Biochemist: The target is the UPF0102 protein SAMN02745866_03246 from Gammaproteobacteria: MIFKARKTTAKRKAGDDAEYAALLHLEKNGLRLLHRNYQCKYGEIDLIMKTANTLVFVEVRLRKSSQFGSAAETVTAQKQQKVILSSQHYLLEKKLPENTAMRFDVVASDGHNLDWIPAAF

The starting design is a 66-residue minibinder: MRRRRPKLYSLRVLRLFQPDPSGDYIIIKASKFRPVPGVPYTRKGDYVYVPLKDFLKFFRAFNEQQ

Modelled complex:
Amino acid sequence: MIFKARKTTAKRKAGDDAEYAALLHLEKNGLRLLHRNYQCKYGEIDLIMKTANTLVFVEVRLRKSSQFGSAAETVTAQKQQKVILSSQHYLLEKKLPENTAMRFDVVASDGHNLDWIPAAF
Amino acid sequence: MRRRRPKLYSLRVLRLFQPDPSGDYIIIKASKFRPVPGVPYTRKGDYVYVPLKDFLKFFRAFNEQQ
């Protein structure tokens, strides 16, 4: 009982901390938050942000310092698909200009450093 | 300007695709569909069905052609 509670709390806190650090980093770089922790029947989007005439859907990852630190390390195809479908769901009832641009960014964190990958997928 | 595949999408392009109610397929009008090598599809009347597992490969190739 106690073991499960501590592990869940620590994992949740680490994820929340990484997400908040990503938010602050992106705001420093000119993005503005529209929605945090969007959930729908297709999946979740960690951060939905905007810059100028571009919507930015952000996946925040906790990464280990092991195996896949290369620039080619990306969110799995299944997760990318869920994020794209969730963005479509988010946008169903939004009244936006037809020329609105969209992109999908990744922010990877190891708890100390952030790696922001614009237009990752 | 880096030489990479364009990963900037338009709202218009994203709205061409609709998940089917089962969640097993993505639907697009046949008039907007163009086959992508290696991506299976089934046409039923005015609509084309692409398996959800193949959607990302299809979507990226389709977006590059726009």

How does it sit on the target?

Structural biologist: Everything I say about structure and binding comes from computed predictions, not measurements. An early binder loop runs along a target strand, where binder Y9 pairs backbones with target M102 and rests against F104 and F121. In the binder's first helix, L11 nestles among target L91, L96, T100 and M102, while L14 meets target Q88 and M102. Binder P19, in a loop, touches target Y42. The second helix lays L52, F55, L56, F59 and R60 against the target's helical residues A77, Q80, Q81 and I84.

Biochemist: How does binding shift, if at all, with the binder substitution L14S?

Structural biologist: Predicted binding shifts sharply downward. The leucine lies against target Q88 and M102, and its backbone hydrogen-bonds to Q88. The mutant cannot be placed reliably, perhaps because serine is too small and polar to fill that space. The starting design remains the current lead.

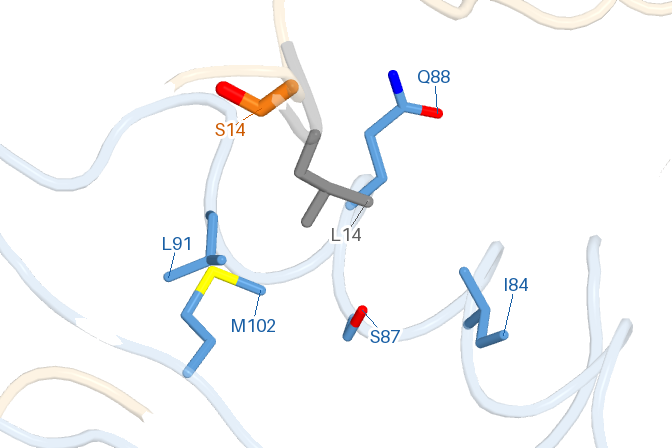
L14S laid onto the earlier design's pose, with the old side chain gray, the new one orange, and target I84, Q88, L91 and M102 blue. Each close-up shows one of several predicted models, with close polar atoms joined by dashes; a bond that most other predictions lack is treated as absent in the text.

Biochemist: Claim: the K53T and L56W double mutant binds better than the current lead. Agree or disagree?

Structural biologist: Disagree; it is predicted to bind worse. Position 53 only grazes target Q81 either way. L56 touches target A77 and Q80, and tryptophan extends to Q81, I84 and F121 and adds hydrogen bonds, but binder R60 loses its bond to target Q80. Extra contact need not help, though neither substitution can be blamed alone.

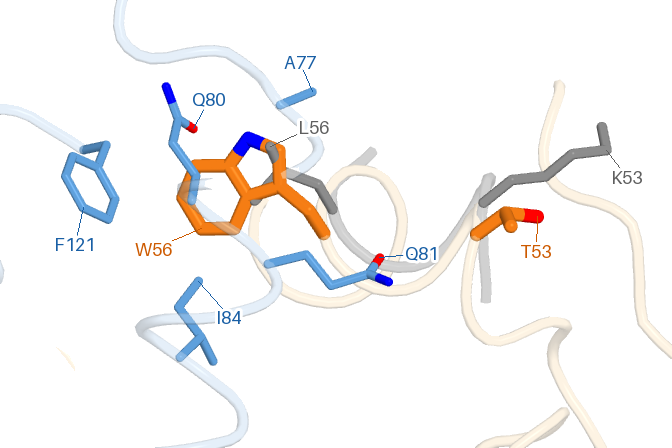
K53T and L56W with target A77, Q80, Q81, I84 and F121.

Biochemist: Tell me whether L11W affects binding.

Structural biologist: It seems to: modelled binding improves. Tryptophan keeps leucine's contacts with target L91, T100 and M102, reaches Q88, L92 and E98, and hydrogen-bonds to the L96 backbone. Nearby, binder L14 gains target I84, and binder R15 leaves the backbone of target L91 and K94 for E98. The broad ring probably fills this largely hydrophobic site more fully. This mutant becomes the current lead.

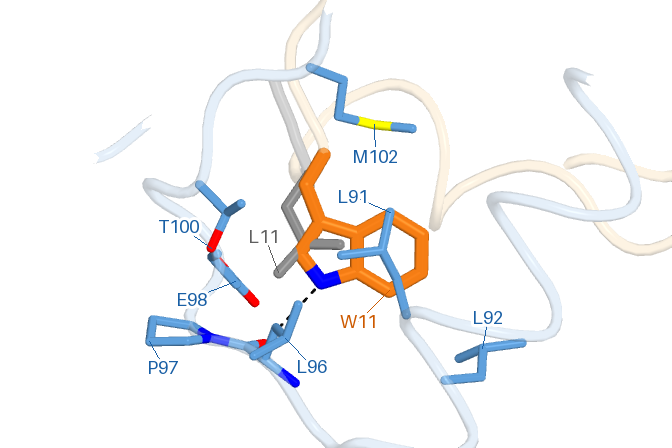
L11W among target L91, L92, L96, E98, T100 and M102.

Biochemist: Is L8V deleterious?

Structural biologist: No, it is predicted to be neutral. The loop leucine leans on target R103, whereas the shorter valine only brushes A101, M102 and R103. A salt bridge appears between binder R12 and target E98, so either that compensates or the leucine contributes little. L8 stays.

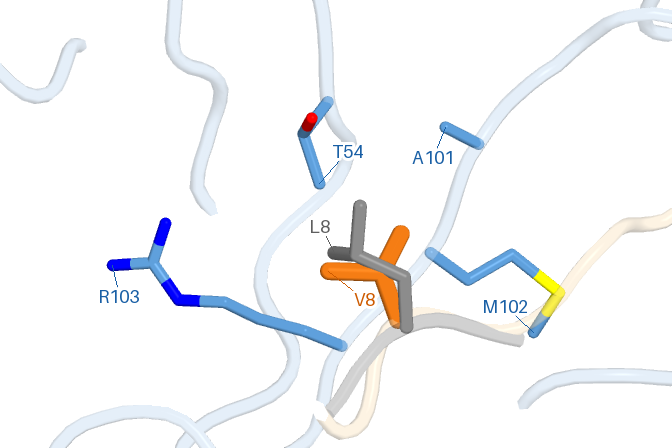
L8V beside target T54, A101, M102 and R103.

Biochemist: Is the Y9M version a better binder than the current lead?

Structural biologist: No, it is expected to be a far poorer one. Tyrosine pairs backbones with target M102 and lies against M102, F104 and F121. Methionine yields no dependable binding arrangement, suggesting that a flexible hydrophobic chain cannot replace a flat ring on this aromatic patch.

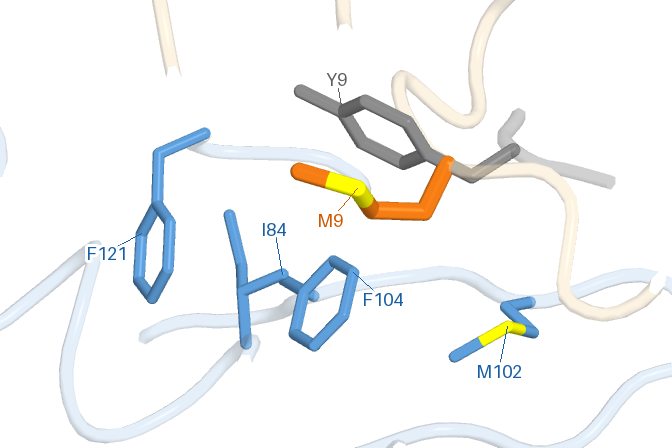
Y9M laid onto the earlier design's pose, with target I84, M102, F104 and F121.

Biochemist: Does binding shift with Q65N?

Structural biologist: It doesn't shift appreciably in the predictions. Neither amide, at the end of the second helix, keeps contact with the target. Binder W11 loses its hydrogen bond to target L96, which suggests that bond is dispensable. The substitution is not kept.

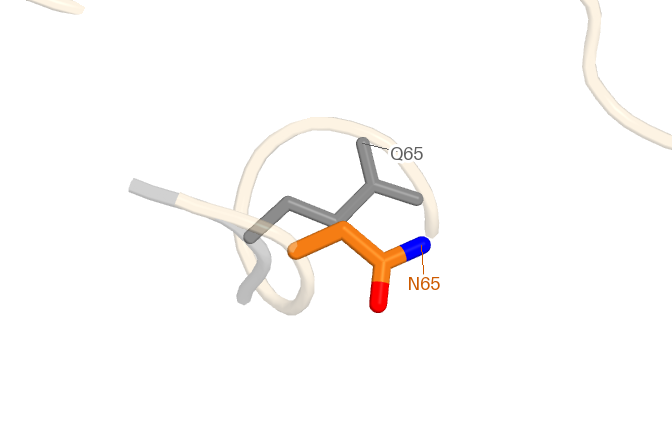
Q65N, with no target residue close enough to draw.

Biochemist: Claim: W11M improves on the current lead. Agree or disagree?

Structural biologist: Disagree; computed binding is worse. Methionine keeps the backbone pairing with target T100 and touches L91, L96, E98 and M102, but misses Q88 and L92. Binder L14 loses target I84, and binder R15 trades its salt bridge with target E98 for its earlier backbone partners. This resembles the leucine arrangement, again pointing to the value of the ring's bulk.

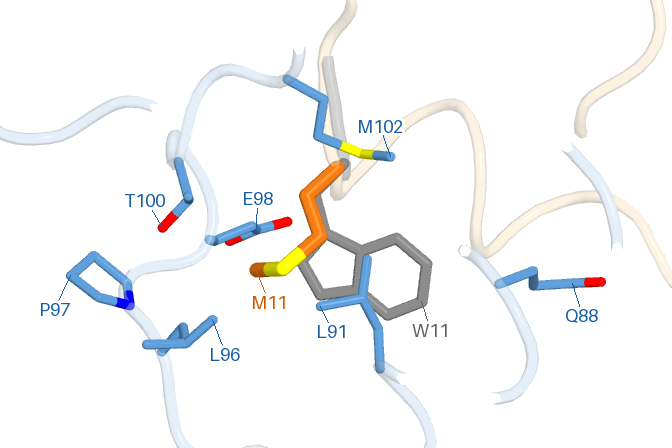
W11M among target Q88, L91, L96, E98, T100 and M102.

Biochemist: Tell me whether S10Y affects binding.

Structural biologist: It seems to: predicted binding weakens greatly. This loop serine only skims target T100 and M102, yet tyrosine leaves the binder's placement uncertain. Lost contacts don't explain that; there may be too little room for a ring between binder Y9 and W11.

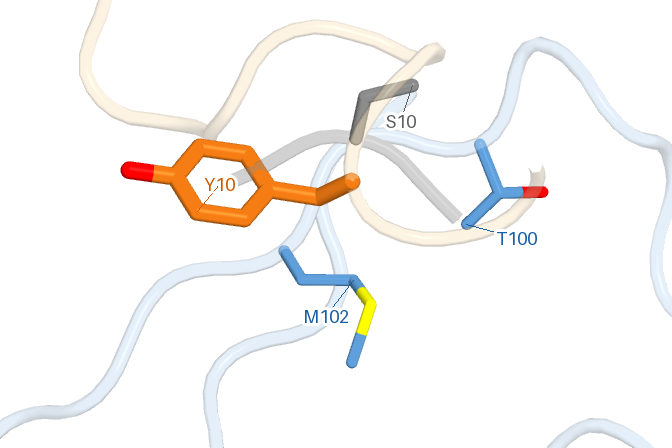
S10Y laid onto the earlier design's pose, with target T100 and M102.

Biochemist: Is W11R deleterious?

Structural biologist: Yes, severely so in the predictions. Tryptophan covers target L91, L92 and M102, and with arginine no trustworthy complex emerges. A charged group is probably costly to bury against those nonpolar side chains.

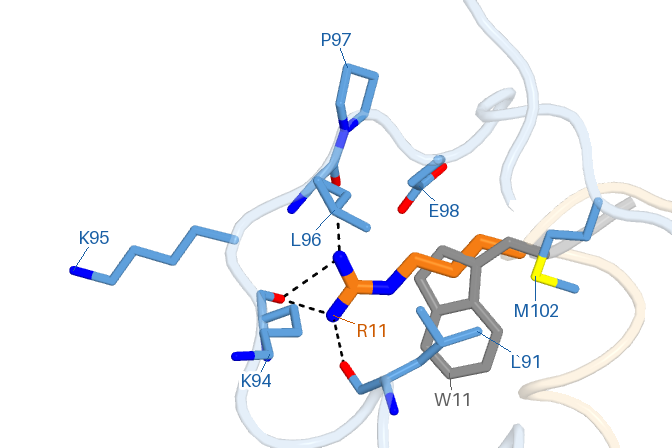
W11R with target L91, K94, L96, E98 and M102.

Biochemist: Is the R15Y mutant a better binder than the current lead?

Structural biologist: No, it is modelled as a much poorer one. From the first helix, arginine lies against target E98 and forms a salt bridge with it. Tyrosine has no positive charge to offer, which may be why the mutant finds no convincing position.

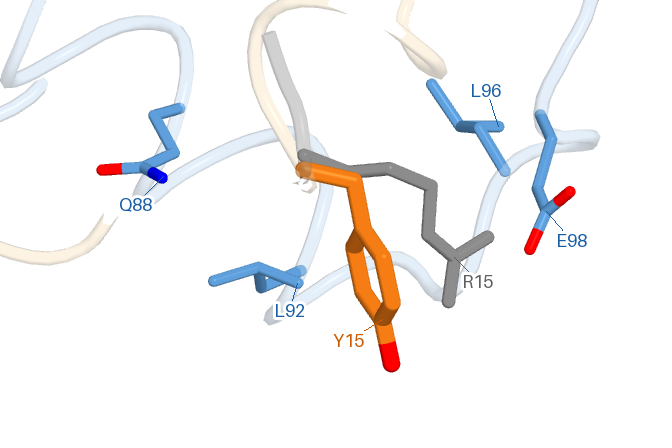
R15Y near target Q88, L92, L96 and E98.

Biochemist: How does binding shift with R12N and P19V together?

Structural biologist: It is predicted to shift upward. In the first helix, asparagine keeps arginine's packing and backbone hydrogen bond with target E98. In the following loop, valine touches target Y42 as proline does. Binder W11 loses its bond to target L96. These contacts don't explain the gain, and neither substitution can take sole credit. Both join L11W in the current lead.

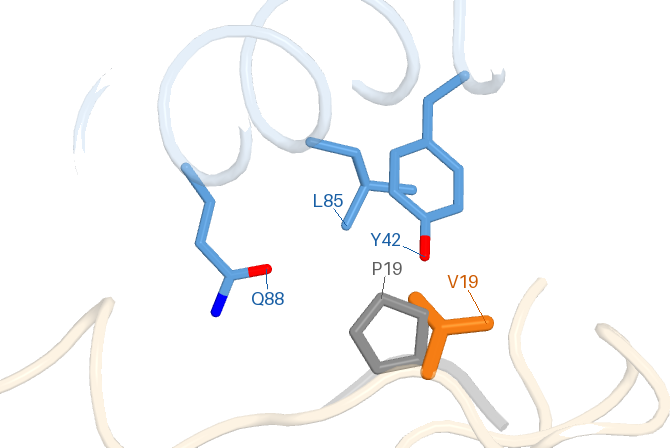
P19V with target Y42, L85 and Q88.

Biochemist: Claim: R15F makes a better binder. Agree or disagree?

Structural biologist: Disagree; it is expected to bind far worse. Phenylalanine cannot reproduce arginine's salt bridge to target E98, and the complex becomes poorly defined. Both aromatic replacements fare alike, so charge likely matters here, although ring shape could also be at fault.

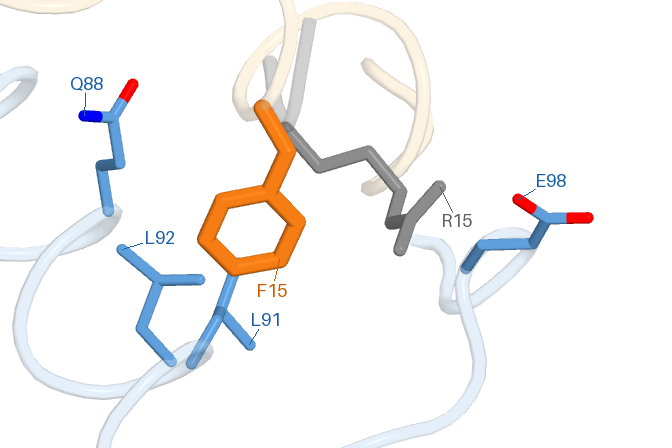
R15F near target Q88, L91, L92 and E98.

Biochemist: Tell me whether R60N affects binding.

Structural biologist: It seems to: computed binding weakens a great deal. Arginine reaches from the second helix to hydrogen-bond with target Q80, while asparagine makes no lasting contact, presumably being too short. Binder V19 picks up target L85, apparently without making up the loss.

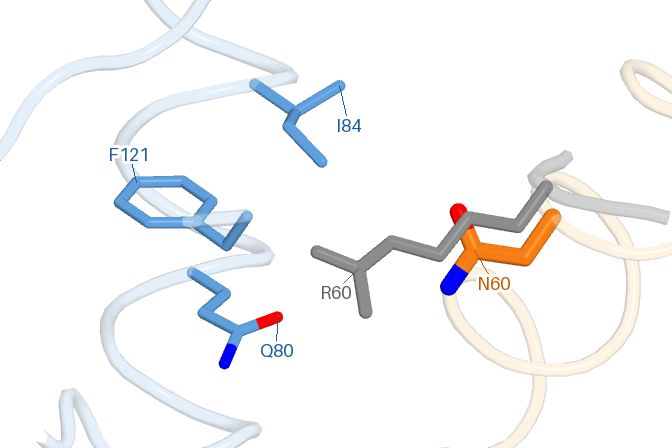
R60N with target Q80, I84 and F121.

Biochemist: Is R60K deleterious?

Structural biologist: No, it is modelled as neutral. Lysine preserves the hydrogen bond to target Q80, so a long, positively charged donor seems sufficient. The current lead keeps arginine.

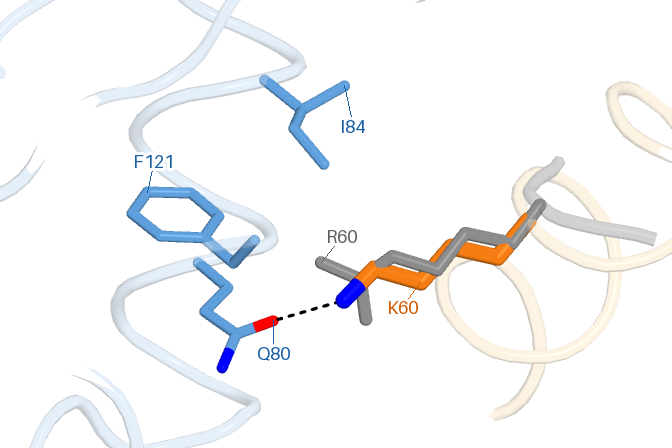
R60K with target Q80, I84 and F121.

Biochemist: Is the F58V version a better binder than the current lead?

Structural biologist: Yes, it is predicted to be the better binder. Neither residue at this second-helix position keeps contact with the target. Elsewhere, binder V19 gains target L85, and binder L56 moves from target Q80 to Q81. The effect looks indirect, perhaps because a smaller side chain lets the helix settle differently. F58V is carried into the current lead.

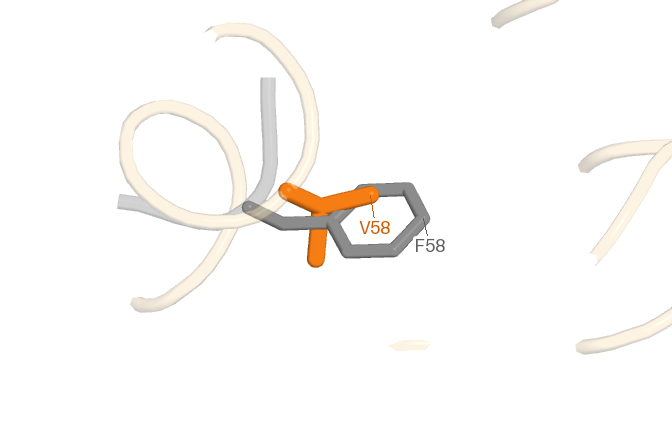
F58V, with no target residue close enough to draw.

Biochemist: How does binding shift, if at all, with P40E?

Structural biologist: No real shift is predicted. Neither proline nor glutamate engages the target from this loop, so the new charge has no evident partner there. P40 stays.

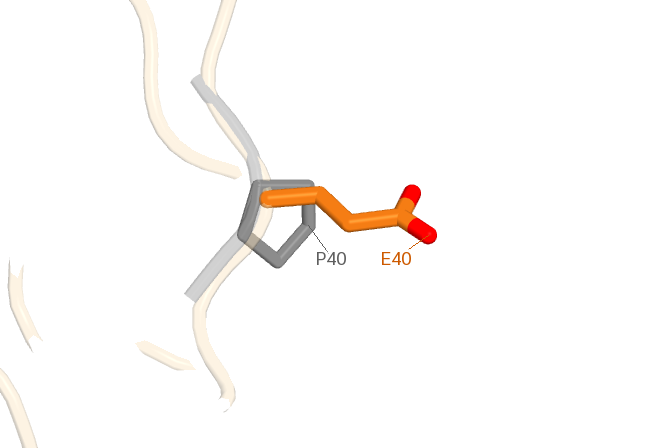
P40E, with no target residue close enough to draw.

Biochemist: Claim: W11R, made in this newer background, beats the current lead. Agree or disagree?

Structural biologist: Disagree; predicted binding is again far worse. Arginine hydrogen-bonds to the backbone of target L91 and K94 and touches E98, but gives up tryptophan's packing against Q88, L91, L92 and M102. Binder L14 also loses its bond to target Q88, and binder L52 and L56 stop packing against target Q81. Polar bonds seem a poor exchange for hydrophobic coverage here.

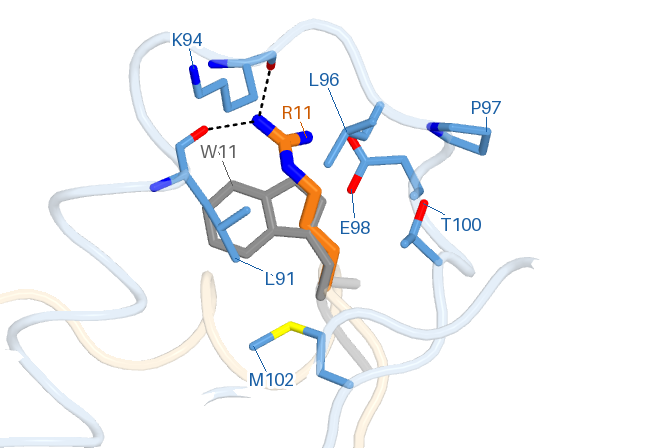
W11R among target L91, K94, L96, E98, T100 and M102.

Biochemist: Tell me whether R60N affects binding with F58V in place.

Structural biologist: It seems to: modelled binding weakens, though less drastically than before. The hydrogen bond to target Q80 disappears again, and binder W11 regaining its bond to target L96 does not appear to compensate. R60 stays.

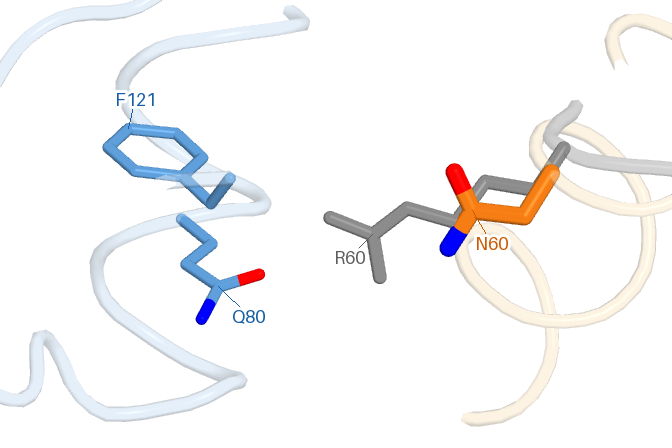
R60N with target Q80 and F121.

Biochemist: Which design comes out best overall?

Structural biologist: The one carrying L11W, R12N, P19V and F58V. It is predicted to bind far better than the start, with a confidently modelled interface. Its sequence is: MRRRRPKLYSWNVLRLFQVDPSGDYIIIKASKFRPVPGVPYTRKGDYVYVPLKDFLKVFRAFNEQQ

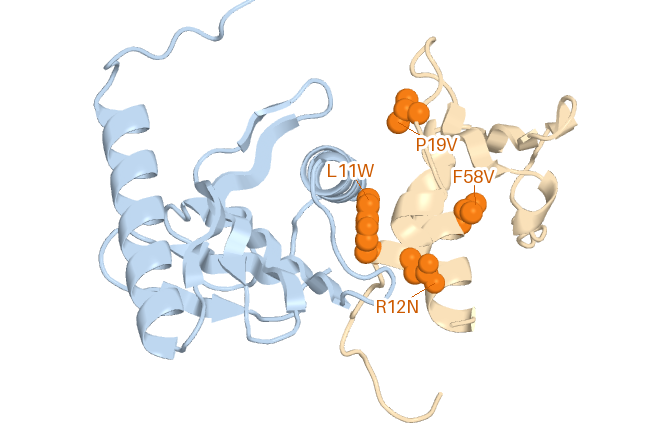
The whole final complex, with the target pale blue, the binder pale orange, and the side chains that differ from the start as orange spheres.

Biochemist: So what does this target want from a binder?

Structural biologist: The predictions favor hydrophobic anchors around target M102: an aromatic ring at binder position 9 against target F104 and F121, tryptophan at 11 across target L91 and L92, and leucine at 14 by target I84 and Q88. Backbone hydrogen bonds to target E98, T100 and M102 align this segment, while binder L52, F55, L56 and F59 cover the target helix around Q81 and I84.

They also favor long, positively charged side chains at two positions: arginine at 15 for target E98, and arginine or lysine at 60 for target Q80. Asparagine at 12 and valine at 19 are favored as a pair, and valine at 58 seems to help without touching the target. The substitutions tried at 8, 40 and 65 make little predicted difference.

They argue against methionine at 9, a bulky ring at 10, a smaller or charged residue at 11, a small polar one at 14, aromatics at 15 and a short side chain at 60, as well as the combination of K53T and L56W.